Researcher: The target is the translesion DNA synthesis-associated protein ImuA from Hahella, possibly just one domain of it.

Target sequence: MLEQAINRGQVWRGKHFSSVPIKGLDTGFPSLNQALADGGWPADGVTEIEYRSLGMGEVSLLFPALAPLSHQDQWILWVAPPYPLYAPALINGGLSLYNNLIIQPQSRRDLLWSIEESLKSSSSSAVLAWPESMRPEHVRRLQIIATQQQKPCFLFQDRQYANSPSSLRACLKMLPQGGLCVEIQKQRRGWAAAKVAINPPHPLSFLIRPPFPSAAESDAHRKIVR

Starting nanobody, numbered sequentially rather than by an antibody scheme: QVQLAESGGGLVQPGGSLRLSCSASGGSFIFAEEGWYRQAPGKQRELVASISSVLQISTNYADSVKGRFTISRDNVEKRVYLEMNNLKPEDTAVYYCNAEGPRKDYWGQGTQVTVSS

Structure prediction before any mutation:
Amino acid sequence: MLEQAINRGQVWRGKHFSSVPIKGLDTGFPSLNQALADGGWPADGVTEIEYRSLGMGEVSLLFPALAPLSHQDQWILWVAPPYPLYAPALINGGLSLYNNLIIQPQSRRDLLWSIEESLKSSSSSAVLAWPESMRPEHVRRLQIIATQQQKPCFLFQDRQYANSPSSLRACLKMLPQGGLCVEIQKQRRGWAAAKVAINPPHPLSFLIRPPFPSAAESDAHRKIVR
Amino acid sequence: QVQLAESGGGLVQPGGSLRLSCSASGGSFIFAEEGWYRQAPGKQRELVASISSVLQISTNYADSVKGRFTISRDNVEKRVYLEMNNLKPEDTAVYYCNAEGPRKDYWGQGTQVTVSS
Repeated sequence: MLEQAINRGQVWRGKHFSSVPIKGLDTGFPSLNQALADGGWPADGVTEIEYRSLGMGEVSLLFPALAPLSHQDQWILWVAPPYPLYAPALINGGLSLYNNLIIQPQSRRDLLWSIEESLKSSSSSAVLAWPESMRPEHVRRLQIIATQQQKPCFLFQDRQYANSPSSLRACLKMLPQGGLCVEIQKQRRGWAAAKVAINPPHPLSFLIRPPFPSAAESDAHRKIVR
Repeated sequence: QVQLAESGGGLVQPGGSLRLSCSASGGSFIFAEEGWYRQAPGKQRELVASISSVLQISTNYADSVKGRFTISRDNVEKRVYLEMNNLKPEDTAVYYCNAEGPRKDYWGQGTQVTVSS
């Protein structure tokens, strides 16, 4: 087995593999996977994503990683999303409609608490949240919980702290020709910064078009208690 | 595996009060909707009250219990309560806790409530 792998150009160097037991979530973009220390999104830590404008592809970027998780008997939890989730976009991204749960905290204190409880829940597989600005001490707390719970936590922010203690910090820029540049600004284990161009399905039509479900269901899901 | 457990049932006189409590074992769980159902002998299980746990507190009550029963959730204790006031003999039933998960509903074993003089 090992000898055949070497002869066929499949070689694992002990330095790269023997000391890294945790595998990241496949991003669905081979060039992005290659630039990430875990070979994908951190599966047991906080990923901070800085966006410049809503609907630039920041959510659809994650669909390839979320899709396998959405077919498990667990929730994908969406905490304080700034826009309704559009069901056709989720379906086109390969996500199950039944495994998404939206939480709308009433205050900043409830927002942090909701993210923490979402991560601690045995019924969740991933947490996506939209804090306005998350101070490093709060990110550290979420990072500890995400590692303990072995769950990915994605924080979407319009600005980041340079010294934030998350596993991965990235900034998104729209490319003039379409697509996204994922600017990896910090990773764990001392991996280098990188810029990776990718072409996810652009979600603008997904997020601006008719809201996810009718007014009756939308009203029932507009305000989340803690 | 998630297990729901009810408590607080018992025997009470007409006009009396009881408070039912429901908790989940097997870890901290988030449900889309939680509620109470009841089943009297020879009848189908019926909704008593429900509470949405996801976007806003939205409660729903069976007509027969409106104004007498109150459903609530304590997110710190992670319990759902049913406050039952002005109980009547027709409220006699086995009461079941229900919670909606991603793929299926979860049910408790039930707790007996008996209203008799």

Modeller: All structures here, and every judgment that a change strengthens, weakens or preserves binding, are computed rather than measured.

Researcher: What's G26W, in the binder's CDR1, likely to do to binding?

Modeller: Likely nothing. Neither glycine nor tryptophan makes lasting contact, so the large ring has no partner. Elsewhere, binder Ile30 gains packing against target Trp75, while a hydrogen bond to target Ser122 and a salt bridge to target Glu117 disappear. The starting design remains our template, the one each candidate is built on.

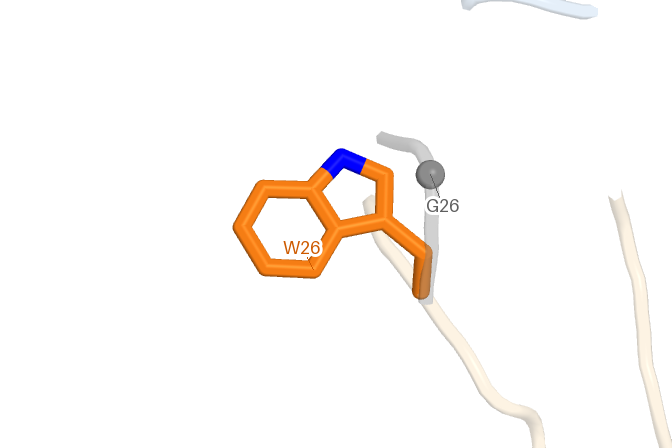
G26W, with the old residue in gray and the new in orange; target residues, otherwise blue, are too distant to appear. These views use one predicted model apiece and draw its polar contacts as dashes; the text goes by what most predictions agree on, which may be fewer bonds.

Researcher: Would S28G/L55M hurt how this binder sticks to the target?

Modeller: No, likely no real effect. In CDR1, Gly28 keeps the backbone hydrogen bond to target Ser121 but loses those to Ser122. In CDR2, Met55 rests against target Ile102, whereas leucine only grazed Ile103 and Gln104. The gains and losses may cancel.

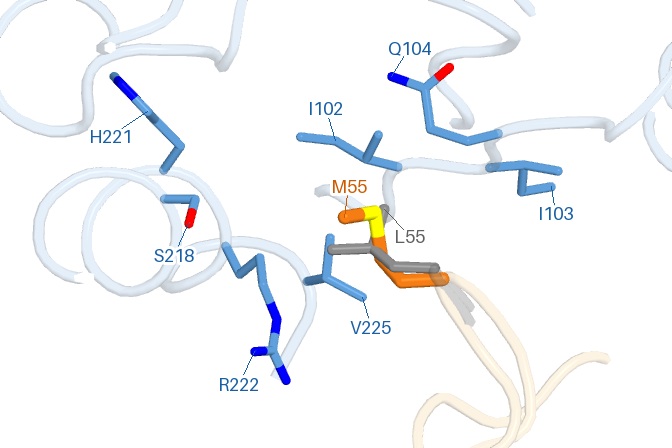
L55M, with target residues including Ile102, Ile103 and Gln104.

Researcher: Describe the predicted binding consequence of G27L/G101S/P102H.

Modeller: Decline, and a large one. The candidate has no reliable placement on the target. In the template, CDR3's Pro102 lies against target Asp73, Gln74 and Trp75, while both glycines make only marginal contact. Glycine and proline strongly influence loop shape, so the loops may be disturbed, but no single substitution can be blamed.

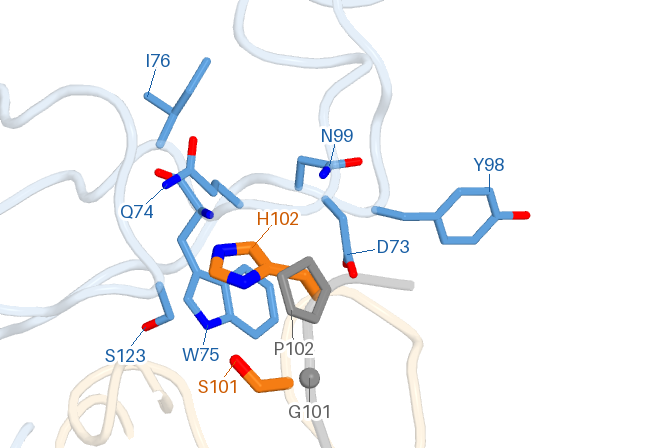
P102H and G101S overlaid on the template's pose, near target Asp73, Gln74 and Trp75.

Researcher: What's A32T/Y106W likely to do?

Modeller: Likely diminish binding sharply, with no dependable pose. CDR1's Ala32 sits against target Trp75, and CDR3's Tyr106 just brushes target Asp73. A branched threonine might crowd a space suited to a methyl group, though the bulkier Trp106 could also be responsible.

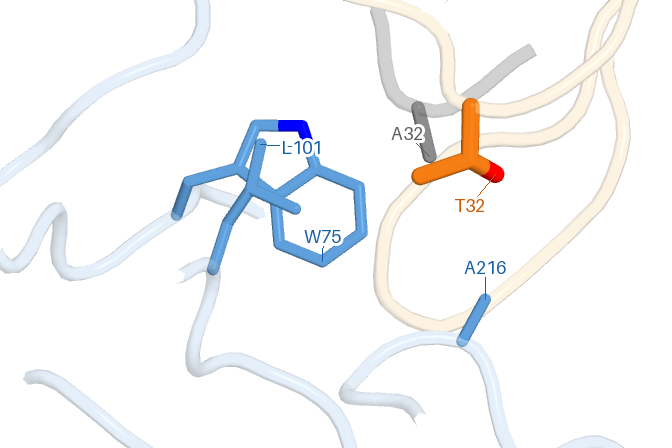
A32T, with target Trp75, Leu101 and Ala216.

Researcher: Would F31I/L55W hurt binding?

Modeller: Yes, it's predicted to hurt badly. No convincing complex forms, although both original residues make little contact: CDR1's Phe31 with target Trp75 and Leu101, and binder Leu55 with target Ile103 and Gln104. Such light contacts don't explain so large a drop.

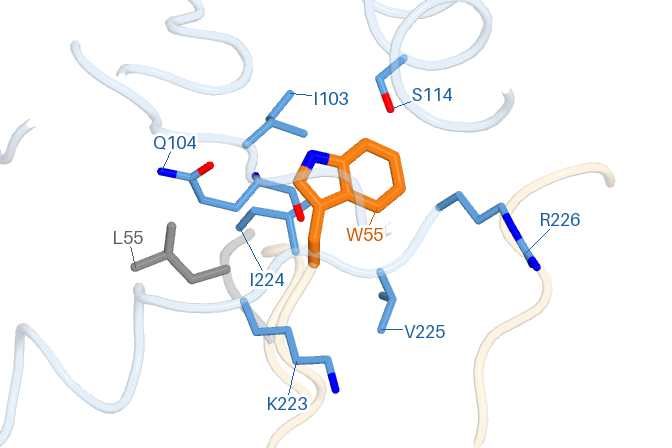
L55W overlaid on the template's pose, with target residues including Ile103 and Gln104.

Researcher: What change in binding is expected from F29R/Y106N?

Modeller: None. CDR1's Phe29 leans on target Ser123, whereas arginine only skims Ser121 through Ser123. Binder Asn106 loses the tyrosine's faint contact with target Asp73. The pose shifts, but neither aromatic ring appears essential.

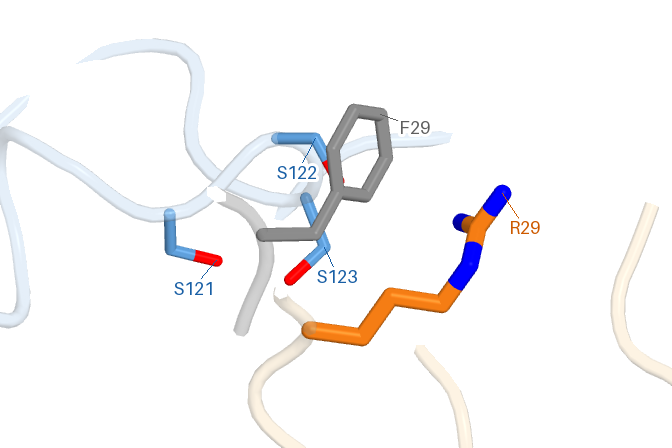
F29R beside target Ser121, Ser122 and Ser123.

Researcher: What's L55D/E100R likely to do to binding?

Modeller: Likely nothing, though the binder moves. Its Asp55 grazes target Gln106 instead of Ile103 and Gln104, and CDR3 position 100 scarcely reaches target Trp75 with either charge. Neither new residue forms a salt bridge, which may be why the charges matter so little.

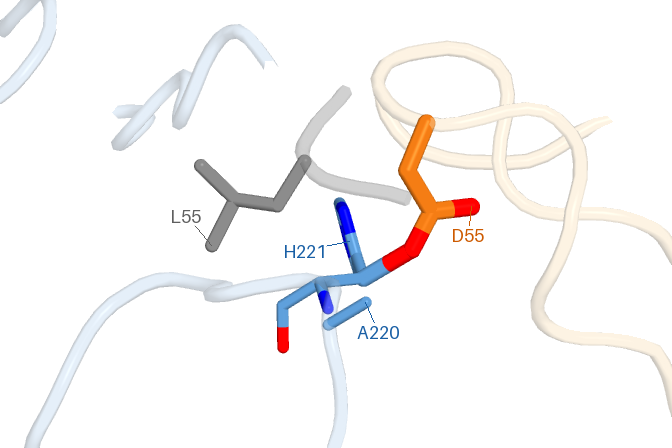
L55D near target Ala220 and His221, with the template overlaid on the new pose.

Researcher: Would L55M/Y106M weaken the binder's hold?

Modeller: Yes, it's predicted to. In a shifted pose, binder Met55 only brushes target Gln106 and Arg226, and binder Met106 loses the light touch on target Asp73. L55M was tolerated alongside S28G, and Tyr106 was replaceable in another candidate, so the contacts offer no clear cause.

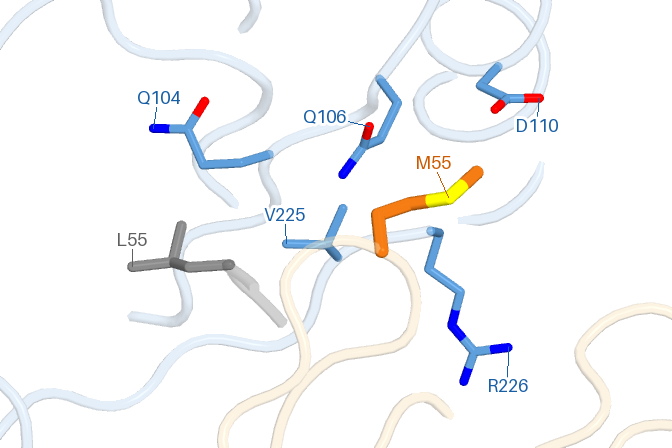
L55M near target Gln104, Gln106 and Arg226, with the template overlaid on the new pose.

Researcher: Give me a verdict on the predicted effect of I30L/F31A.

Modeller: None. CDR1 position 30 keeps its backbone hydrogen bonds to target Trp75, Ser121 and Ser123, while its packing moves from target Ser118 and Ser121 to Leu77 and Leu101. Leucine seems an adequate hydrophobic replacement. Binder Ala31 makes the same slight contacts as phenylalanine, suggesting the ring adds little. The template is still the starting design.

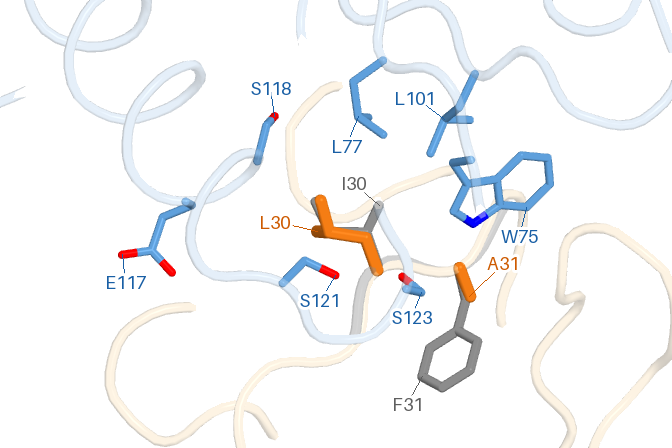
I30L and F31A, with target residues including Trp75, Leu77, Leu101 and Ser121.

Researcher: What's S53I likely to do to binding?

Modeller: Likely enhance it. This CDR2 serine had no stable contact, but isoleucine packs against target Leu101 and forms a backbone-to-backbone hydrogen bond with Ile102, both in a strand. The hydrophobic, strand-favoring side chain plausibly helps the backbones pair.

As the pose shifts, binder Ile30 reaches target Leu77, and binder Leu55 reaches target Leu85 and Leu97, at the cost of contacts with target Ser122 and Gln74. This candidate becomes the template.

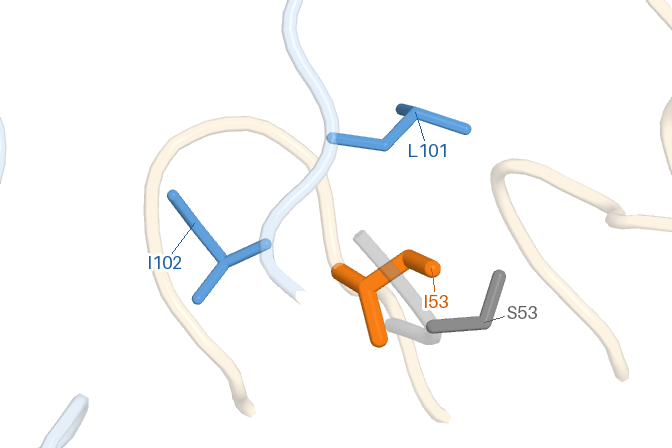
S53I beside target Leu101 and Ile102, with the earlier binder overlaid on the new pose.

Researcher: Would S58R/T59V hurt how it sticks?

Modeller: Yes, it's predicted to hurt a great deal. Neither CDR2 position holds the target before or after, but the binder moves. Its Ile53 loses both target Leu101 and the backbone bond to Ile102, and its Ala32 also leaves Leu101. CDR3 gains contacts with target Gln74 and Asn99, apparently too little to compensate. The damage looks indirect, perhaps through the shape of CDR2.

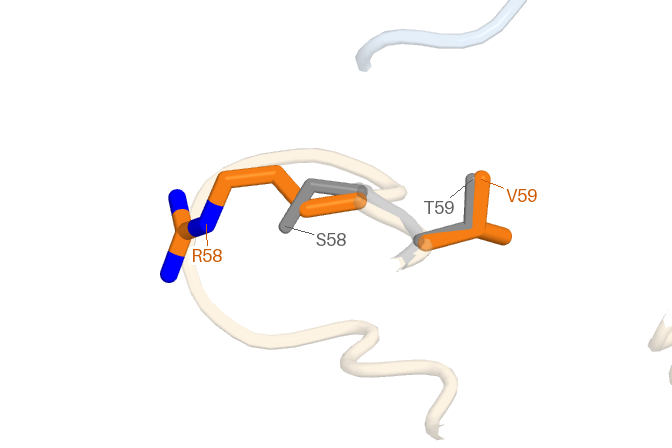
S58R and T59V, with the template overlaid on the new pose and no target residue near enough to draw.

Researcher: Describe the predicted consequence of Q56E/P102K.

Modeller: Improvement. Binder Pro102 offered only packing, against target Trp75 and Ser123. Lysine lies along target Asp73, Gln74 and Trp75, forms a salt bridge with Asp73 and hydrogen-bonds to Asn99. Its long carbon chain and charged tip seem suited to an aromatic ring beside an acidic loop.

CDR2 position 56 just grazes target Ile102 either way, so lysine is the likelier contributor, though it isn't tested alone. Binder Ile30 gives up contacts with target Ser118, Ser121 and Ser123. Both substitutions join the template.

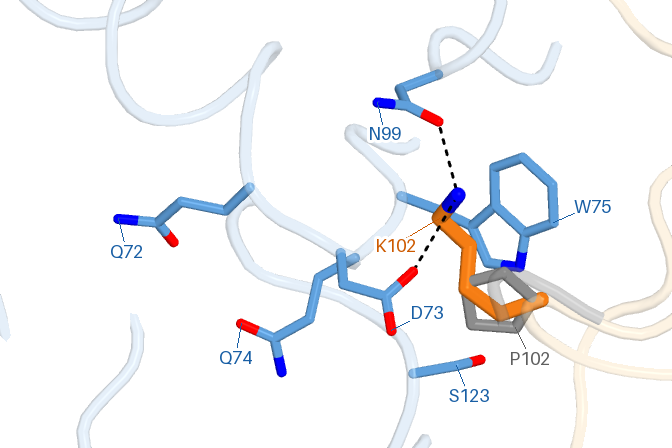
P102K, with target residues including Asp73, Gln74, Trp75 and Asn99.

Researcher: What's L55V likely to do?

Modeller: Likely diminish binding greatly. Binder Leu55 now packs against target Leu97 and pairs its backbone with target Asn100. With valine the pose shifts, leaving only glancing contacts with target Leu85, Leu97, Asn100 and Ile102. Valine may be too short to fill this hydrophobic patch. Methionine and aspartate were tolerated in some candidates, but that was before S53I, when position 55 was hardly engaged.

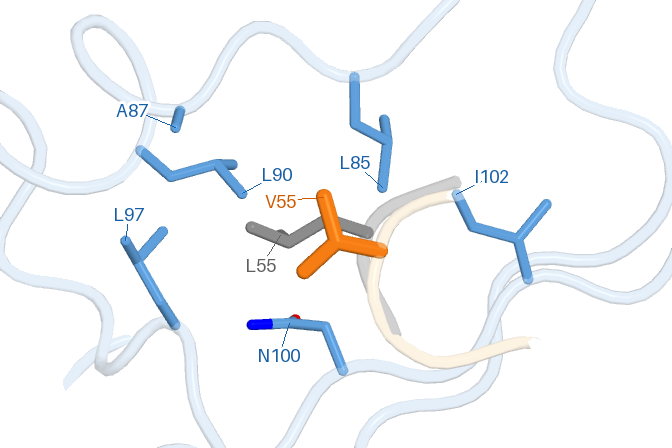
L55V, with target residues including Leu85, Leu97 and Asn100.

Researcher: Would F29V hurt binding?

Modeller: No, likely no real effect. Binder Phe29 only skims target Ser121 and Ser122 in this template, and valine has no lasting contact. In the shifted pose, binder Ile30 regains target Ser121, while binder Ser28 loses a hydrogen bond to target Glu117. The template stays as it is.

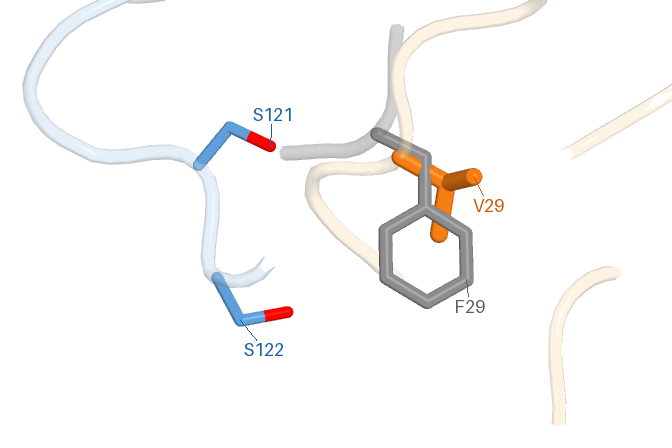
F29V beside target Ser121 and Ser122.

Researcher: A verdict on the expected effect of I30R/A32V/E56D?

Modeller: Decline, a steep one, with no trustworthy pose. In the template, binder Ile30 contacts target Leu77, and binder Ala32 fits against target Trp75 and Leu101. Arginine would bring charge to that hydrophobic surface, and valine might crowd it. Binder Glu56 hardly meets target Ile102, making E56D a less obvious cause, but the three effects can't be separated.

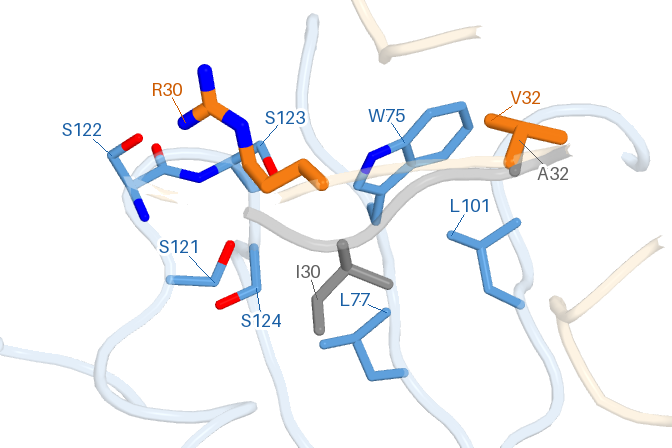
I30R and A32V overlaid on the template's pose, near target Trp75, Leu77 and Leu101.

Researcher: What's F29P/R103Y/D105S likely to do to binding?

Modeller: Likely enhance it. CDR3's Arg103 had a salt bridge with target Asp73. Tyrosine instead hydrogen-bonds to that residue's backbone and packs against both it and target Ser123. Binder Lys102 still pairs with the aspartate, so a second positive charge may be dispensable.

Binder Pro29 and Ser105 make no steady contact, though they could influence loop shape. The pose shifts, adding packing of binder Ile30 against target Ser121 and binder Lys102 against target Ser123, plus a hydrogen bond from framework Asn75 to target Ser114. The credit belongs to the set, and all three enter the template.

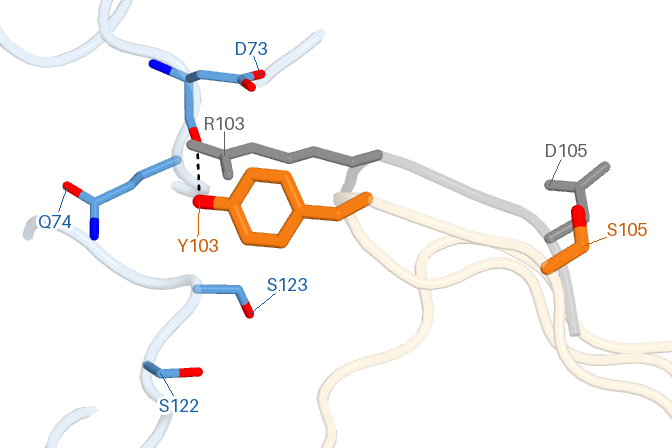
R103Y and D105S, with target Asp73, Gln74, Ser122 and Ser123.

Researcher: Would I53V/T59D/K102V hurt how it sticks?

Modeller: Yes, it's predicted to hurt severely, and no credible pose remains. Valine at binder position 102 cannot supply lysine's salt bridge to target Asp73 or its side-chain hydrogen bonding. I53V shortens the side chain resting on target Leu101, and T59D adds charge at a position without steady contact. Weakening two anchors at once is a plausible cause, though each substitution's share is unknown.

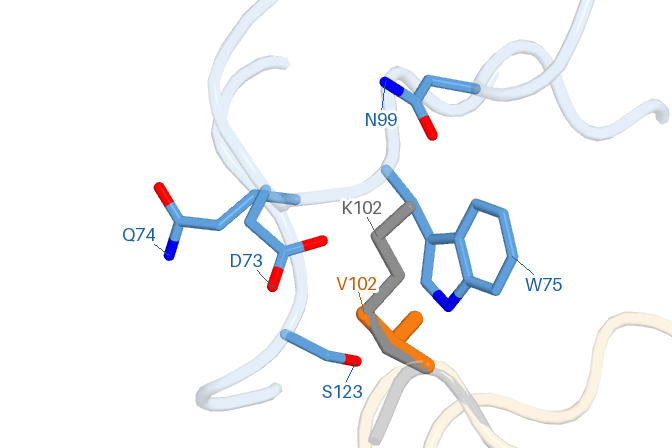
K102V overlaid on the template's pose, near target Asp73, Trp75 and Asn99.

Researcher: Which design comes out best overall?

Modeller: The one carrying F29P/S53I/Q56E/P102K/R103Y/D105S. It is predicted to bind far better than the start, with a confidently modelled interface.

Its sequence: QVQLAESGGGLVQPGGSLRLSCSASGGSPIFAEEGWYRQAPGKQRELVASISIVLEISTNYADSVKGRFTISRDNVEKRVYLEMNNLKPEDTAVYYCNAEGKYKSYWGQGTQVTVSS

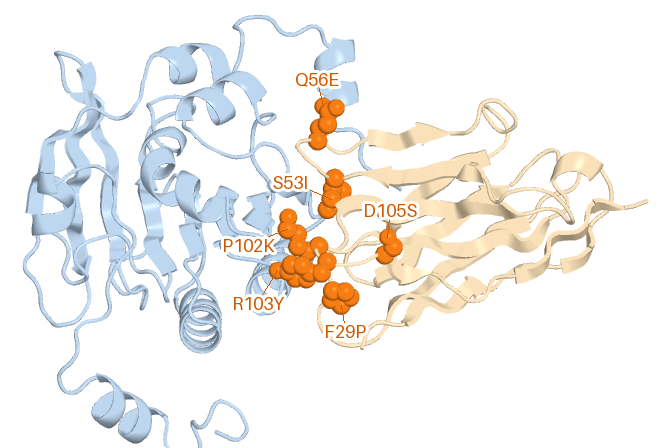
The whole final complex, with the target pale blue, the binder pale orange and side chains that differ from the start as orange spheres.

Researcher: What does this target want from a binder?

Modeller: The predictions favor hydrophobic packing on its strands, supported by backbone pairing. In CDR2, that means isoleucine at 53, against target Leu101, and leucine at 55, reaching target Leu97, with their backbones bonded to target Ile102 and Asn100. Binder Val54 and Ile57 extend that surface. In CDR1, they favor isoleucine or leucine at 30 and a small residue at 32, together covering target Trp75, Leu77 and Leu101.

Around target Asp73, they favor a long, positive side chain at binder position 102, with tyrosine beside it at 103. On the target's helix, binder Ser28 and Asn75 hydrogen-bond to Glu117 and Ser114 respectively, while framework Val76 and Lys78 lean on target Trp113.

Binder positions 26 and 29 look tolerant. The clearest thing to avoid is shortening Leu55 once it is engaged. Combined substitutions also argue, less directly, against charge at binder position 30, branching at 32 and losing Lys102. Positions 58 and 59 deserve care too, since changing them together disrupts the modelled interface even though neither holds the target.